Substitutions in a nanobody against a Haloferula rhodanese-like protein

The nanobody covers a mixed surface on a rhodanese-like domain-containing protein from Haloferula. A helix presents two arginines beside exposed isoleucine and methionine side chains, and nearby lie a histidine-bearing loop and a patch of acidic and aromatic residues.

Target sequence: MPADKLPDPASGFELSVKDVEALAPAIASGELCLVDCREQDEWDFNRITGATLVPLSSFAEAAEQVVNANKPTIVYCHHGIRSMRAASWLRSRGLEQSWSMRGGIDAWSDQIDSAVPKY

Starting nanobody: QVQLVESGGGLVQAGGSLRLSCAASGITSSDVDMGWYRQAPGKERELVAGIDSSGSFTYYADSVKGRFTISRDNAKNTVYLQMNSLKPEDTAVYYCAADEVGLLGGFYWGQGTQVTVSS

Backbone model:
């Protein structure tokens, strides 16, 4: 799925793990940002290929680069609660094309890439 | 150990209101995002509302925005979902969830409480 096929942000905050999988080429090219909003210890344990760590604990400072880049952005966390907060924050800062990945890296491990360990 | 106990579900007519409560015990972290999920028959469990540890940040699915309000009372370790202007499509089992931040934190579900909205 090319990045220009993203849904209207007004239709919702969430994308499925399959939607995100289809966007892998846009993530790899840098057309789309994939953000992991978990903490460093969680990132050290596992991660999704192509993601950038932007910890929610310091999000106001750490996410400024994300806001300034002004690219479509998908945020994920462990199960999708924290990333909803992160996506909401990004939209409040003017990055309207911000989404949360439903079910987080846990759902990614279950549905997309079983090589990613669960915790 | 950690328990999340939901209450307040029931049968209500369209246009009515319900207030769900989730009492948490055994959580030792002060950095816990809480949320309400729902699952209708044959559908995926979806995040309905979330709230950060301070109570300052709330976020909602578009389908409930303006009708539902999440809140928390940290002195009682309880999170609430005030559901107003209920519609038949809100019928689901509602689950409380707690996301303890960090690799050593856990993710916990309650047992669920049924909400049925009749027309």
């Amino acid at each position: 799925m090319p990045a220009d096929k993203l849904p209207d942000p007004a239709s919702g905050f969430e994308l499925s793990v399959k939607d995100v999988e289809a966007l892998a080429p846009a993530i790899a090219s840098g057309e789309l940002c994939l953000v992991d909003c978990r903490e460093q210890d969680e990132w050290d344990f596992n991660r999704i290929t192509g993601a950038t760590l932007v910890p929610l604990s310091s999000f106001a400072e750490a996410a400024e680069q994300v806001v300034n880049a002004n690219k479509p952005t998908i945020v994920y966390c462990h199960h999708g609660i924290r990333s909803m907060r992160a996506a909401s924050w990004l939209r409040s800062r003017g990055l309207e094309q911000s989404w949360s990945m439903r079910g987080g890296i846990d759902a990614w491990s279950d549905q997309i890439d079983s090589a990613v360990p669960k915790y | 150990q950690v328990q999340l106990v939901e209450s307040g579900g029931g049968l209500v007519q369209a246009g009515g209101s319900l207030r769900l409560s989730c009492a948490a015990s055994g959580i030792t972290s002060s950095d816990v995002d809480m949320g309400w999920y729902r699952q209708a028959p044959g559908k995926e469990r979806e995040l309905v509302a979330g709230i950060d540890s301070s109570g300052s940040f709330t976020y909602y699915a578009d389908s409930v925005k303006g009708r539902f309000t999440i809140s928390r009372d940290n002195a009682k370790n309880t999170v609430y979902l005030q559901m107003n202007s209920l519609k038949p499509e809100d019928t689901a089992v509602y689950y409380c969830a707690a996301d303890e931040v960090g690799l050593l934190g856990g993710f916990y579900w309650g047992q669920g409480t049924q909400v049925t909205v009749s027309s």

All structures and outcomes here are computed, not measured. Residues are numbered sequentially along each chain, without an antibody numbering scheme. Each step modifies the best design so far and is compared with it.

Step 1. Asp52Val + Asp99Ser replaces two aspartates, in CDR2 and CDR3, that form salt bridges with target Arg85 and Arg82, respectively. Predicted affinity falls sharply, and the starting design stays. The variant cannot be placed on the target with confidence. Leaving both arginines short of an acidic partner is a plausible cause, though the two losses cannot be separated.

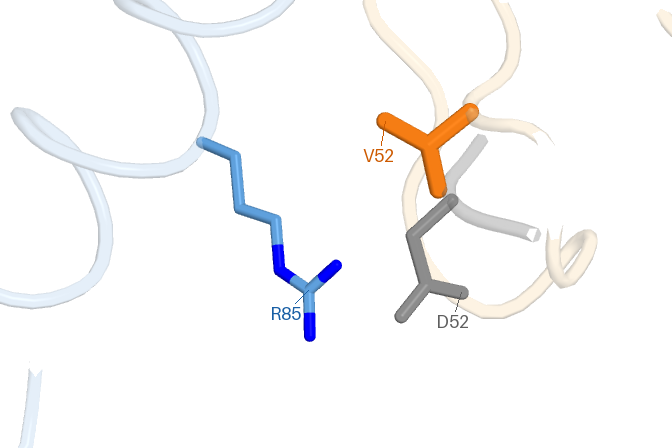
Asp52Val beside target Arg85, with the old side chain gray, the new one orange and target residues blue. Dashes in these pictures mark polar contacts in a single prediction; only those that persist from model to model count as bonds in the text.

Step 2. Leu103Ile alters a CDR3 residue that lies against target Asp41, Glu42, Phe45 and Tyr119, and whose backbone hydrogen-bonds to Asp41. It improves predicted binding and is carried forward. Isoleucine keeps the same contacts, so they do not explain the gain.

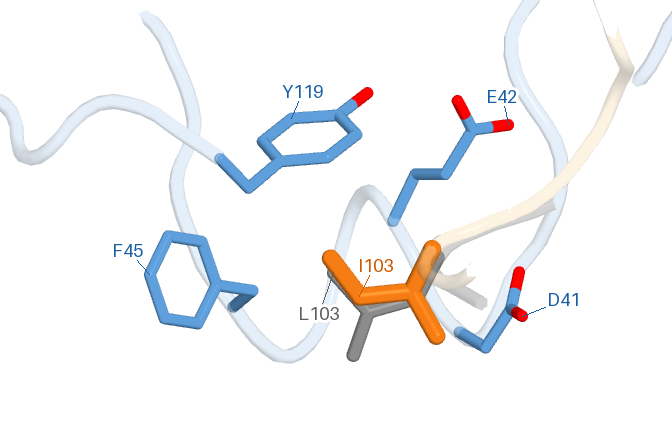
Leu103Ile with target Asp41, Glu42, Phe45 and Tyr119.

Step 3. The substitutions are Asp33Ile + Val101Ile + Leu104Phe. In CDR1, Asp33 pairs with target Arg85 and touches Arg82. In CDR3, Val101 also touches Arg82, while Leu104 has no stable partner. I'd call this combination a heavy loser for predicted binding, and it is dropped. Ile33 reaches target Ile81 but gives up the salt bridge, and neither Ile101 nor Phe104 finds anything new. In this pose, the added bulk seems to offer little in return.

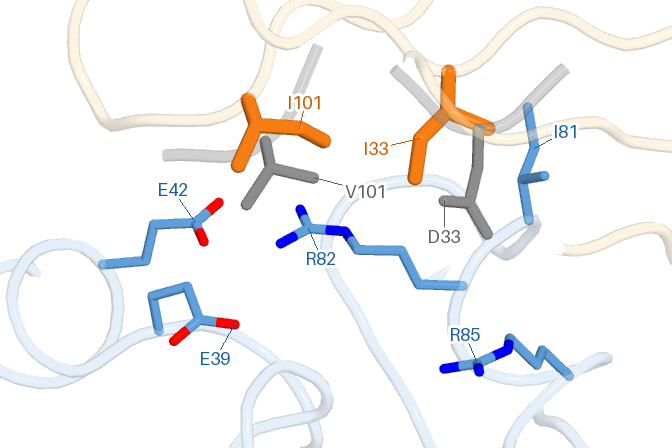
Asp33Ile + Val101Ile near target Ile81, Arg82 and Arg85.

Step 4. Asp33Arg + Phe57Tyr reverses the charge facing target Arg85 and adds a hydroxyl to a CDR2 ring resting on target Arg85 and Trp89. In the model, this appears to impair binding, so it is set aside. Arg33 puts a positive charge near target Arg85, which also loses its salt bridge to the binder's Asp52. Tyr57 no longer reaches Trp89. Repulsion probably contributes.

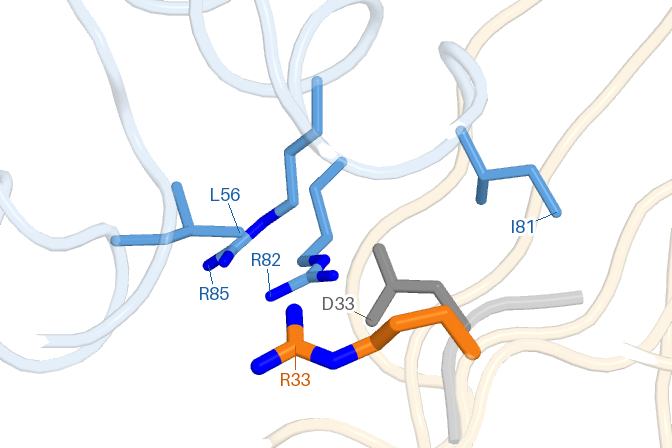
Asp33Arg near target Ile81, Arg82 and Arg85.

Step 5. Asp33Ser + Phe57Tyr makes the same ring change, now with a small, neutral residue replacing the partner of target Arg85. This greatly decreases predicted affinity and is discarded. Ser33 only grazes target Ile81 and Arg82. Since serine fares worse than arginine, charge alone cannot explain position 33, and size may matter too.

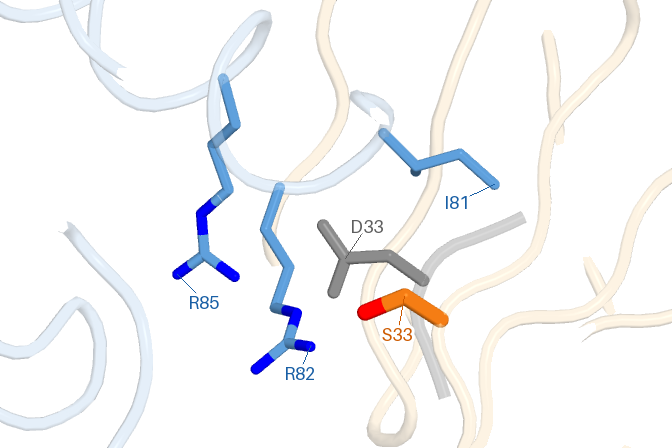
Asp33Ser with target Ile81, Arg82 and Arg85.

Step 6. Next comes Met34Phe + Tyr59Phe + Phe107Asp. Met34 brushes target Ile81, Tyr59 hydrogen-bonds to that residue's backbone, and Phe107 in CDR3 covers target His79 and Ile81. The result is predicted to be a much poorer binder and is not kept. Phe34 makes no lasting contact, and Phe59 lacks the hydroxyl for the hydrogen bond. Asp107 bonds to target His78 and His79 but leaves Ile81, perhaps a poor trade for nonpolar cover.

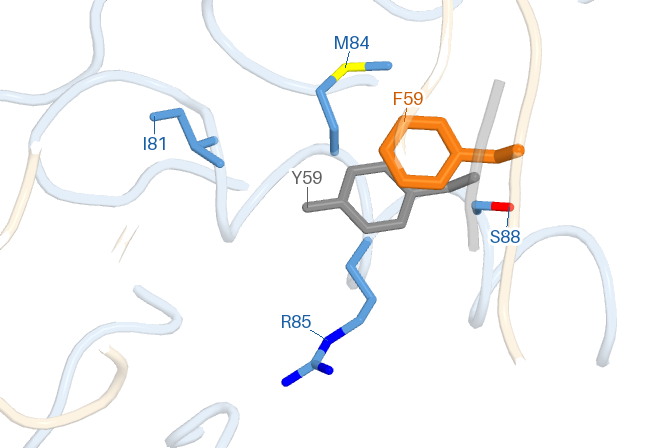
Tyr59Phe with target Ile81, Met84, Arg85 and Ser88.

Step 7. Asp33Tyr + Val101Ile + Ile103Val changes the partner of target Arg85, enlarges a residue touching target Arg82, and trims the one on the target's Asp41 patch. Predicted affinity rises, making this the best design so far. The nanobody shifts: Tyr33 lies against target Leu56, Ile81 and Arg85, Ile101 adds target Glu39, and Val103 leaves the surface. Framework Glu44 gains a hydrogen bond to target Gln111. The new seating may compensate for the lost salt bridge, but no single substitution can be credited.

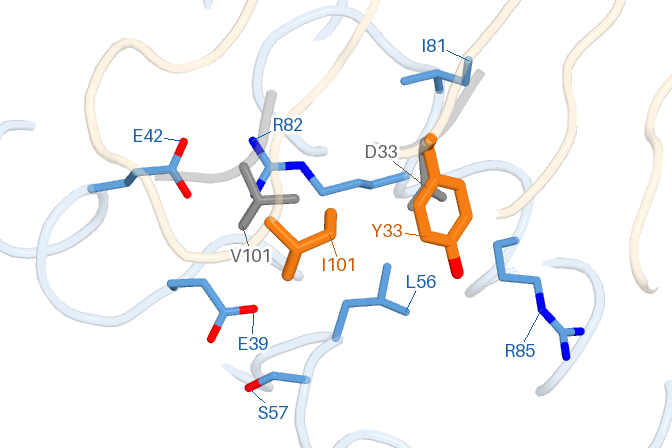
Asp33Tyr + Val101Ile near target Glu39, Leu56, Ile81, Arg82 and Arg85.

Step 8. Tyr33Ile + Leu104Phe replaces the ring on target Leu56, Ile81 and Arg85, along with a leucine that now touches target Asp41, Glu42 and Tyr119. The pair improves predicted binding and is retained. Ile33 nestles against target Ile81, Arg82 and Arg85, Phe104 adds target Phe45, and the binder's Asp31 gains a salt bridge to Arg85. This sequence differs from the step 3 variant only in having valine instead of isoleucine at 103. The smaller residue apparently lets position 104 take over the patch.

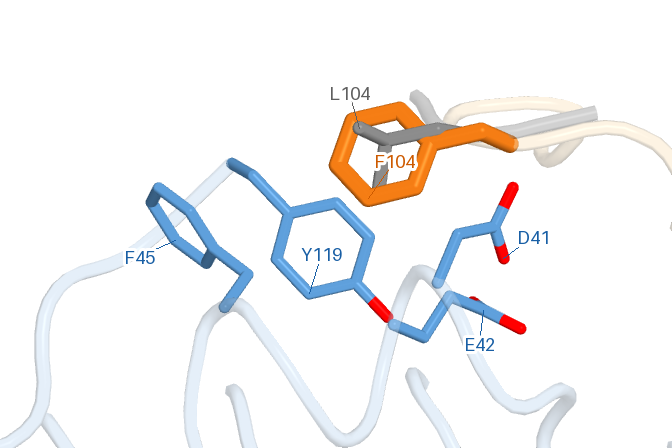
Leu104Phe with target Asp41, Glu42, Phe45 and Tyr119.

Step 9. Phe107Ile swaps the ring covering target His79 and Ile81 for a branched side chain. I'd call it a major loser for predicted binding, and phenylalanine stays. Ile107 reaches only His79, and framework Tyr37 also loses target Ile81. Being hydrophobic is evidently not enough, and the ring's shape and reach probably matter.

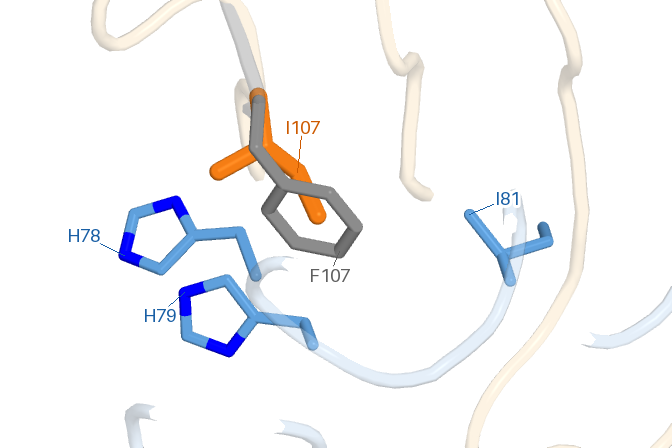
Phe107Ile with target His78, His79 and Ile81.

Step 10. Asp31Glu lengthens a CDR1 acid that pairs with target Arg85. Modeled binding appears essentially unaffected, so aspartate stays. Glu31 holds no stable contact, which suggests that this salt bridge is dispensable.

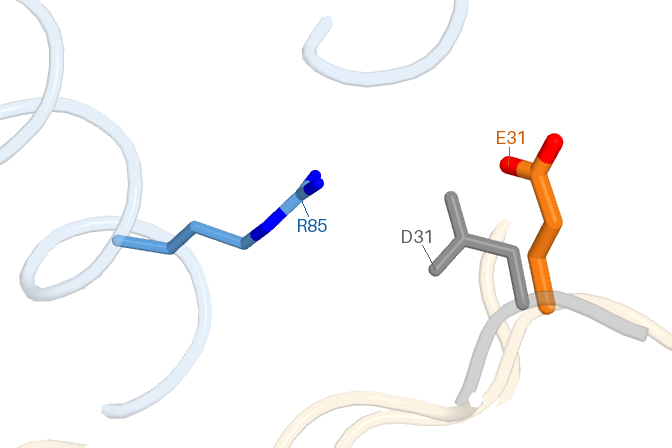
Asp31Glu beside target Arg85.

Step 11. In Tyr59Arg + Gly105Tyr + Phe107Thr, the old residues respectively rest on target Phe13 and Met84, skim Tyr119, and cover His79 and Ile81. The change strongly decreases predicted affinity and is rejected. Arg59 adds a hydrogen bond to target Ser88, and Tyr105 settles on Tyr119. However, Thr107 loses target Ile81, and the binder's Asp52 loses its salt bridge. The loss at 107 echoes step 9 and could account for much of the drop.

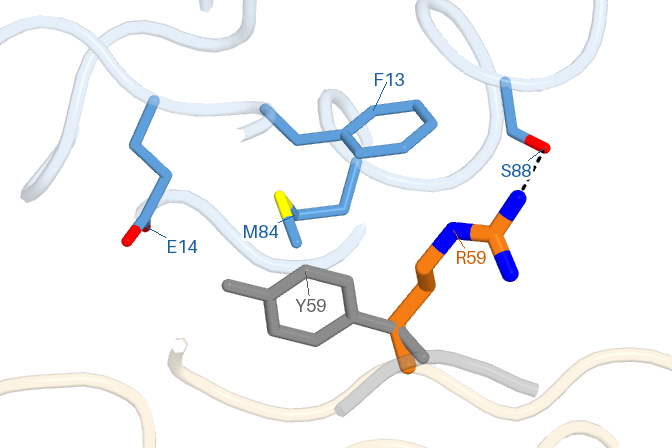
Tyr59Arg with target Phe13, Glu14, Met84 and Ser88.

Step 12. Asp31Tyr + Phe104Val replaces an acid paired with target Arg85 and the ring spanning target Asp41, Glu42, Phe45 and Tyr119. It yields a poorer predicted binder and is left behind. Tyr31 hydrogen-bonds to Arg85, while Val104 retains only Asp41. Valine is probably too short for the patch.

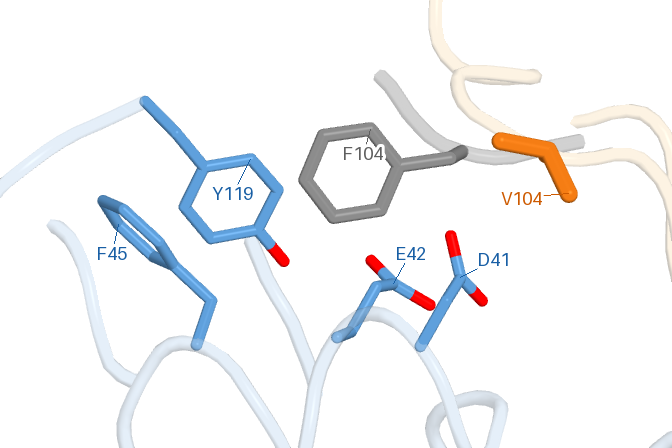
Phe104Val with target Asp41, Glu42, Phe45 and Tyr119.

Step 13. Ile33Tyr + Gly35Phe + Phe104Tyr enlarges three residues: Ile33 on target Ile81, Arg82 and Arg85, Gly35 just grazing Ile81, and Phe104 on the target's Phe45 patch. Predicted affinity falls steeply, and none is kept. No reliable pose emerges. Crowding by a ring in place of glycine is one possibility, but the cause is not isolated.

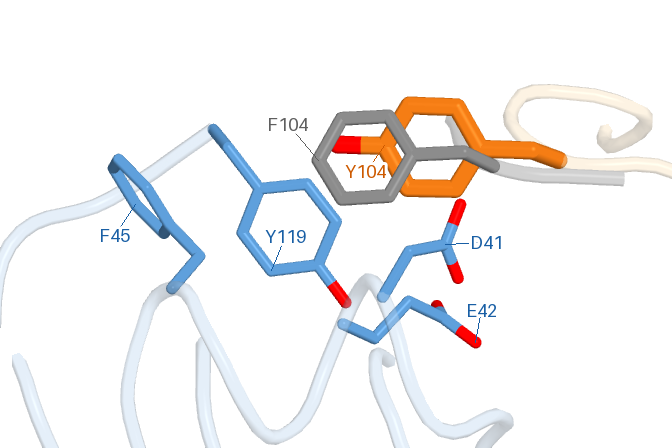
Phe104Tyr with target Asp41, Glu42, Phe45 and Tyr119.

Step 14. Asp31Tyr + Asp52Glu + Phe104Met changes both acids paired with target Arg85, plus the ring on the target's Phe45 patch. Together they have little effect on predicted binding, and the best design so far stands. Tyr31 touches target Leu56, Glu52 preserves its salt bridge, and Met104 keeps all the ring's partners. Compared with step 12, this suggests that reach matters more than aromaticity at 104.

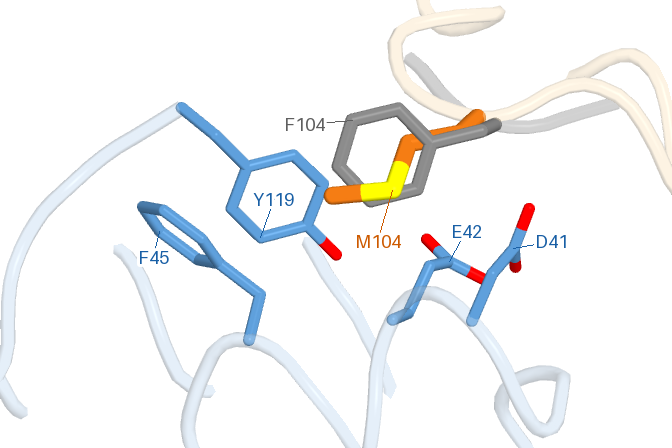
Phe104Met with target Asp41, Glu42, Phe45 and Tyr119.

Step 15. Ile33Gln + Phe107Tyr adds polarity to two residues that flank target Ile81. I'd call the pair a severe loser for predicted binding, and it is dropped. The pose moves, and Gln33 hydrogen-bonds to target Arg85. Both new residues lose Ile81, as does framework Leu47. The new polar contacts seem unable to replace that packing.

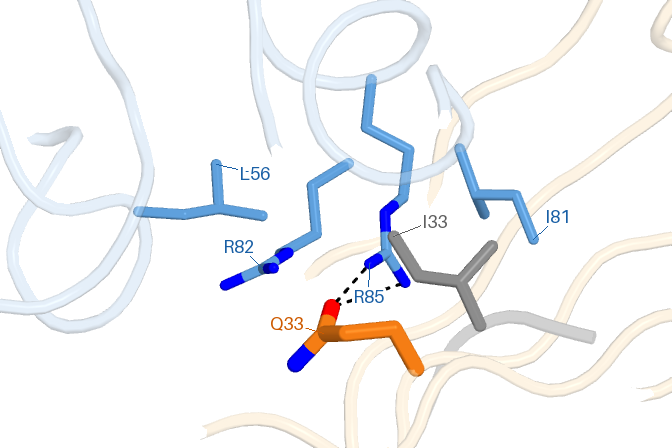
Ile33Gln with target Leu56, Ile81, Arg82 and Arg85.

Step 16. The substitutions are Ile33Tyr + Ile101Val + Val103Leu. Ile33 touches target Ile81 and both arginines, Ile101 touches target Leu56, Ser57 and Arg82, and Val103 has no stable partner. Modeled binding appears impaired, so these are not adopted. Tyr33 adds a hydrogen bond to target Arg85, and Leu103 returns to the Asp41 patch, but Val101 keeps only Arg82. As in step 3, a larger residue at 103 may compete with Phe104.

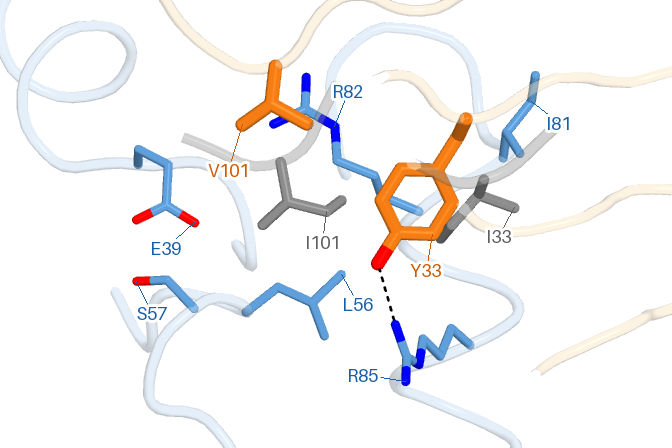
Ile33Tyr + Ile101Val near target Leu56, Ser57, Ile81, Arg82 and Arg85.

Step 17. Phe57Pro + Gly102His + Phe107Gln replaces a ring on target Met84, Arg85 and Ser88, a glycine skimming target Glu39, and the ring on target His79 and Ile81. This greatly decreases predicted affinity and is discarded. Pro57 loses contact, His102 only brushes target Ser57, and Gln107 hydrogen-bonds to target His78 while leaving Ile81. Removing both rings likely costs too much packing.

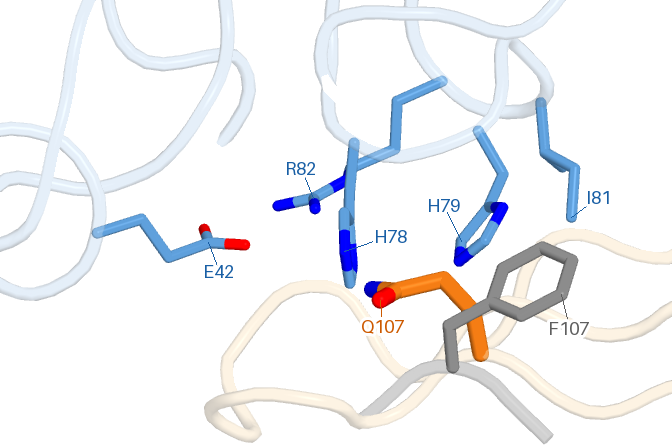
Phe107Gln near target His78, His79 and Ile81.

The best design overall comes from step 8 and carries Asp33Ile + Val101Ile + Leu103Val + Leu104Phe. It is predicted to bind far better than the start, with a confidently modeled interface.

Final nanobody: QVQLVESGGGLVQAGGSLRLSCAASGITSSDVIMGWYRQAPGKERELVAGIDSSGSFTYYADSVKGRFTISRDNAKNTVYLQMNSLKPEDTAVYYCAADEIGVFGGFYWGQGTQVTVSS

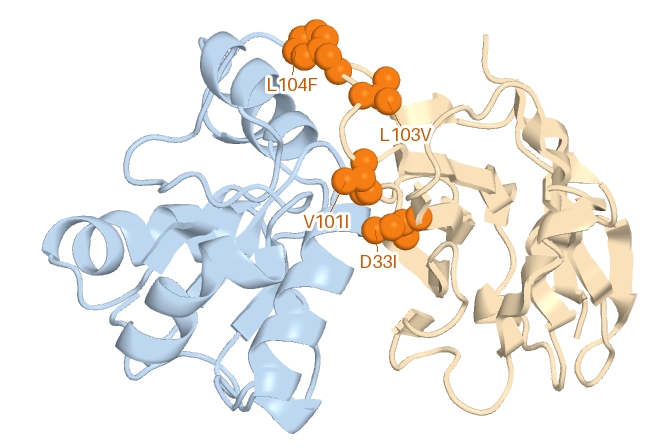
The final complex, with the target pale blue, the binder pale orange and side chains that differ from the start as orange spheres.

The predictions favor a nonpolar enclosure around target Ile81, formed by the binder's Ile33, Tyr37, Leu47 and Phe107. Phenylalanine at 107 has the strongest support, since every variant replacing it loses that contact and fares much worse. The binder's Phe57 and Tyr59 cover target Met84, and Ile101 spans target Leu56, Ser57 and Arg82. Acids at binder positions 52 and 99 meet the target's arginines, while the acid at 31 appears optional. The target's Phe45 patch suits a long nonpolar residue at 104, phenylalanine or perhaps methionine, with the smaller valine beside it at 103. The predictions argue against removing the acids at 52 and 99 together, shortening 104, or trading the packing around target Ile81 for hydrogen bonds.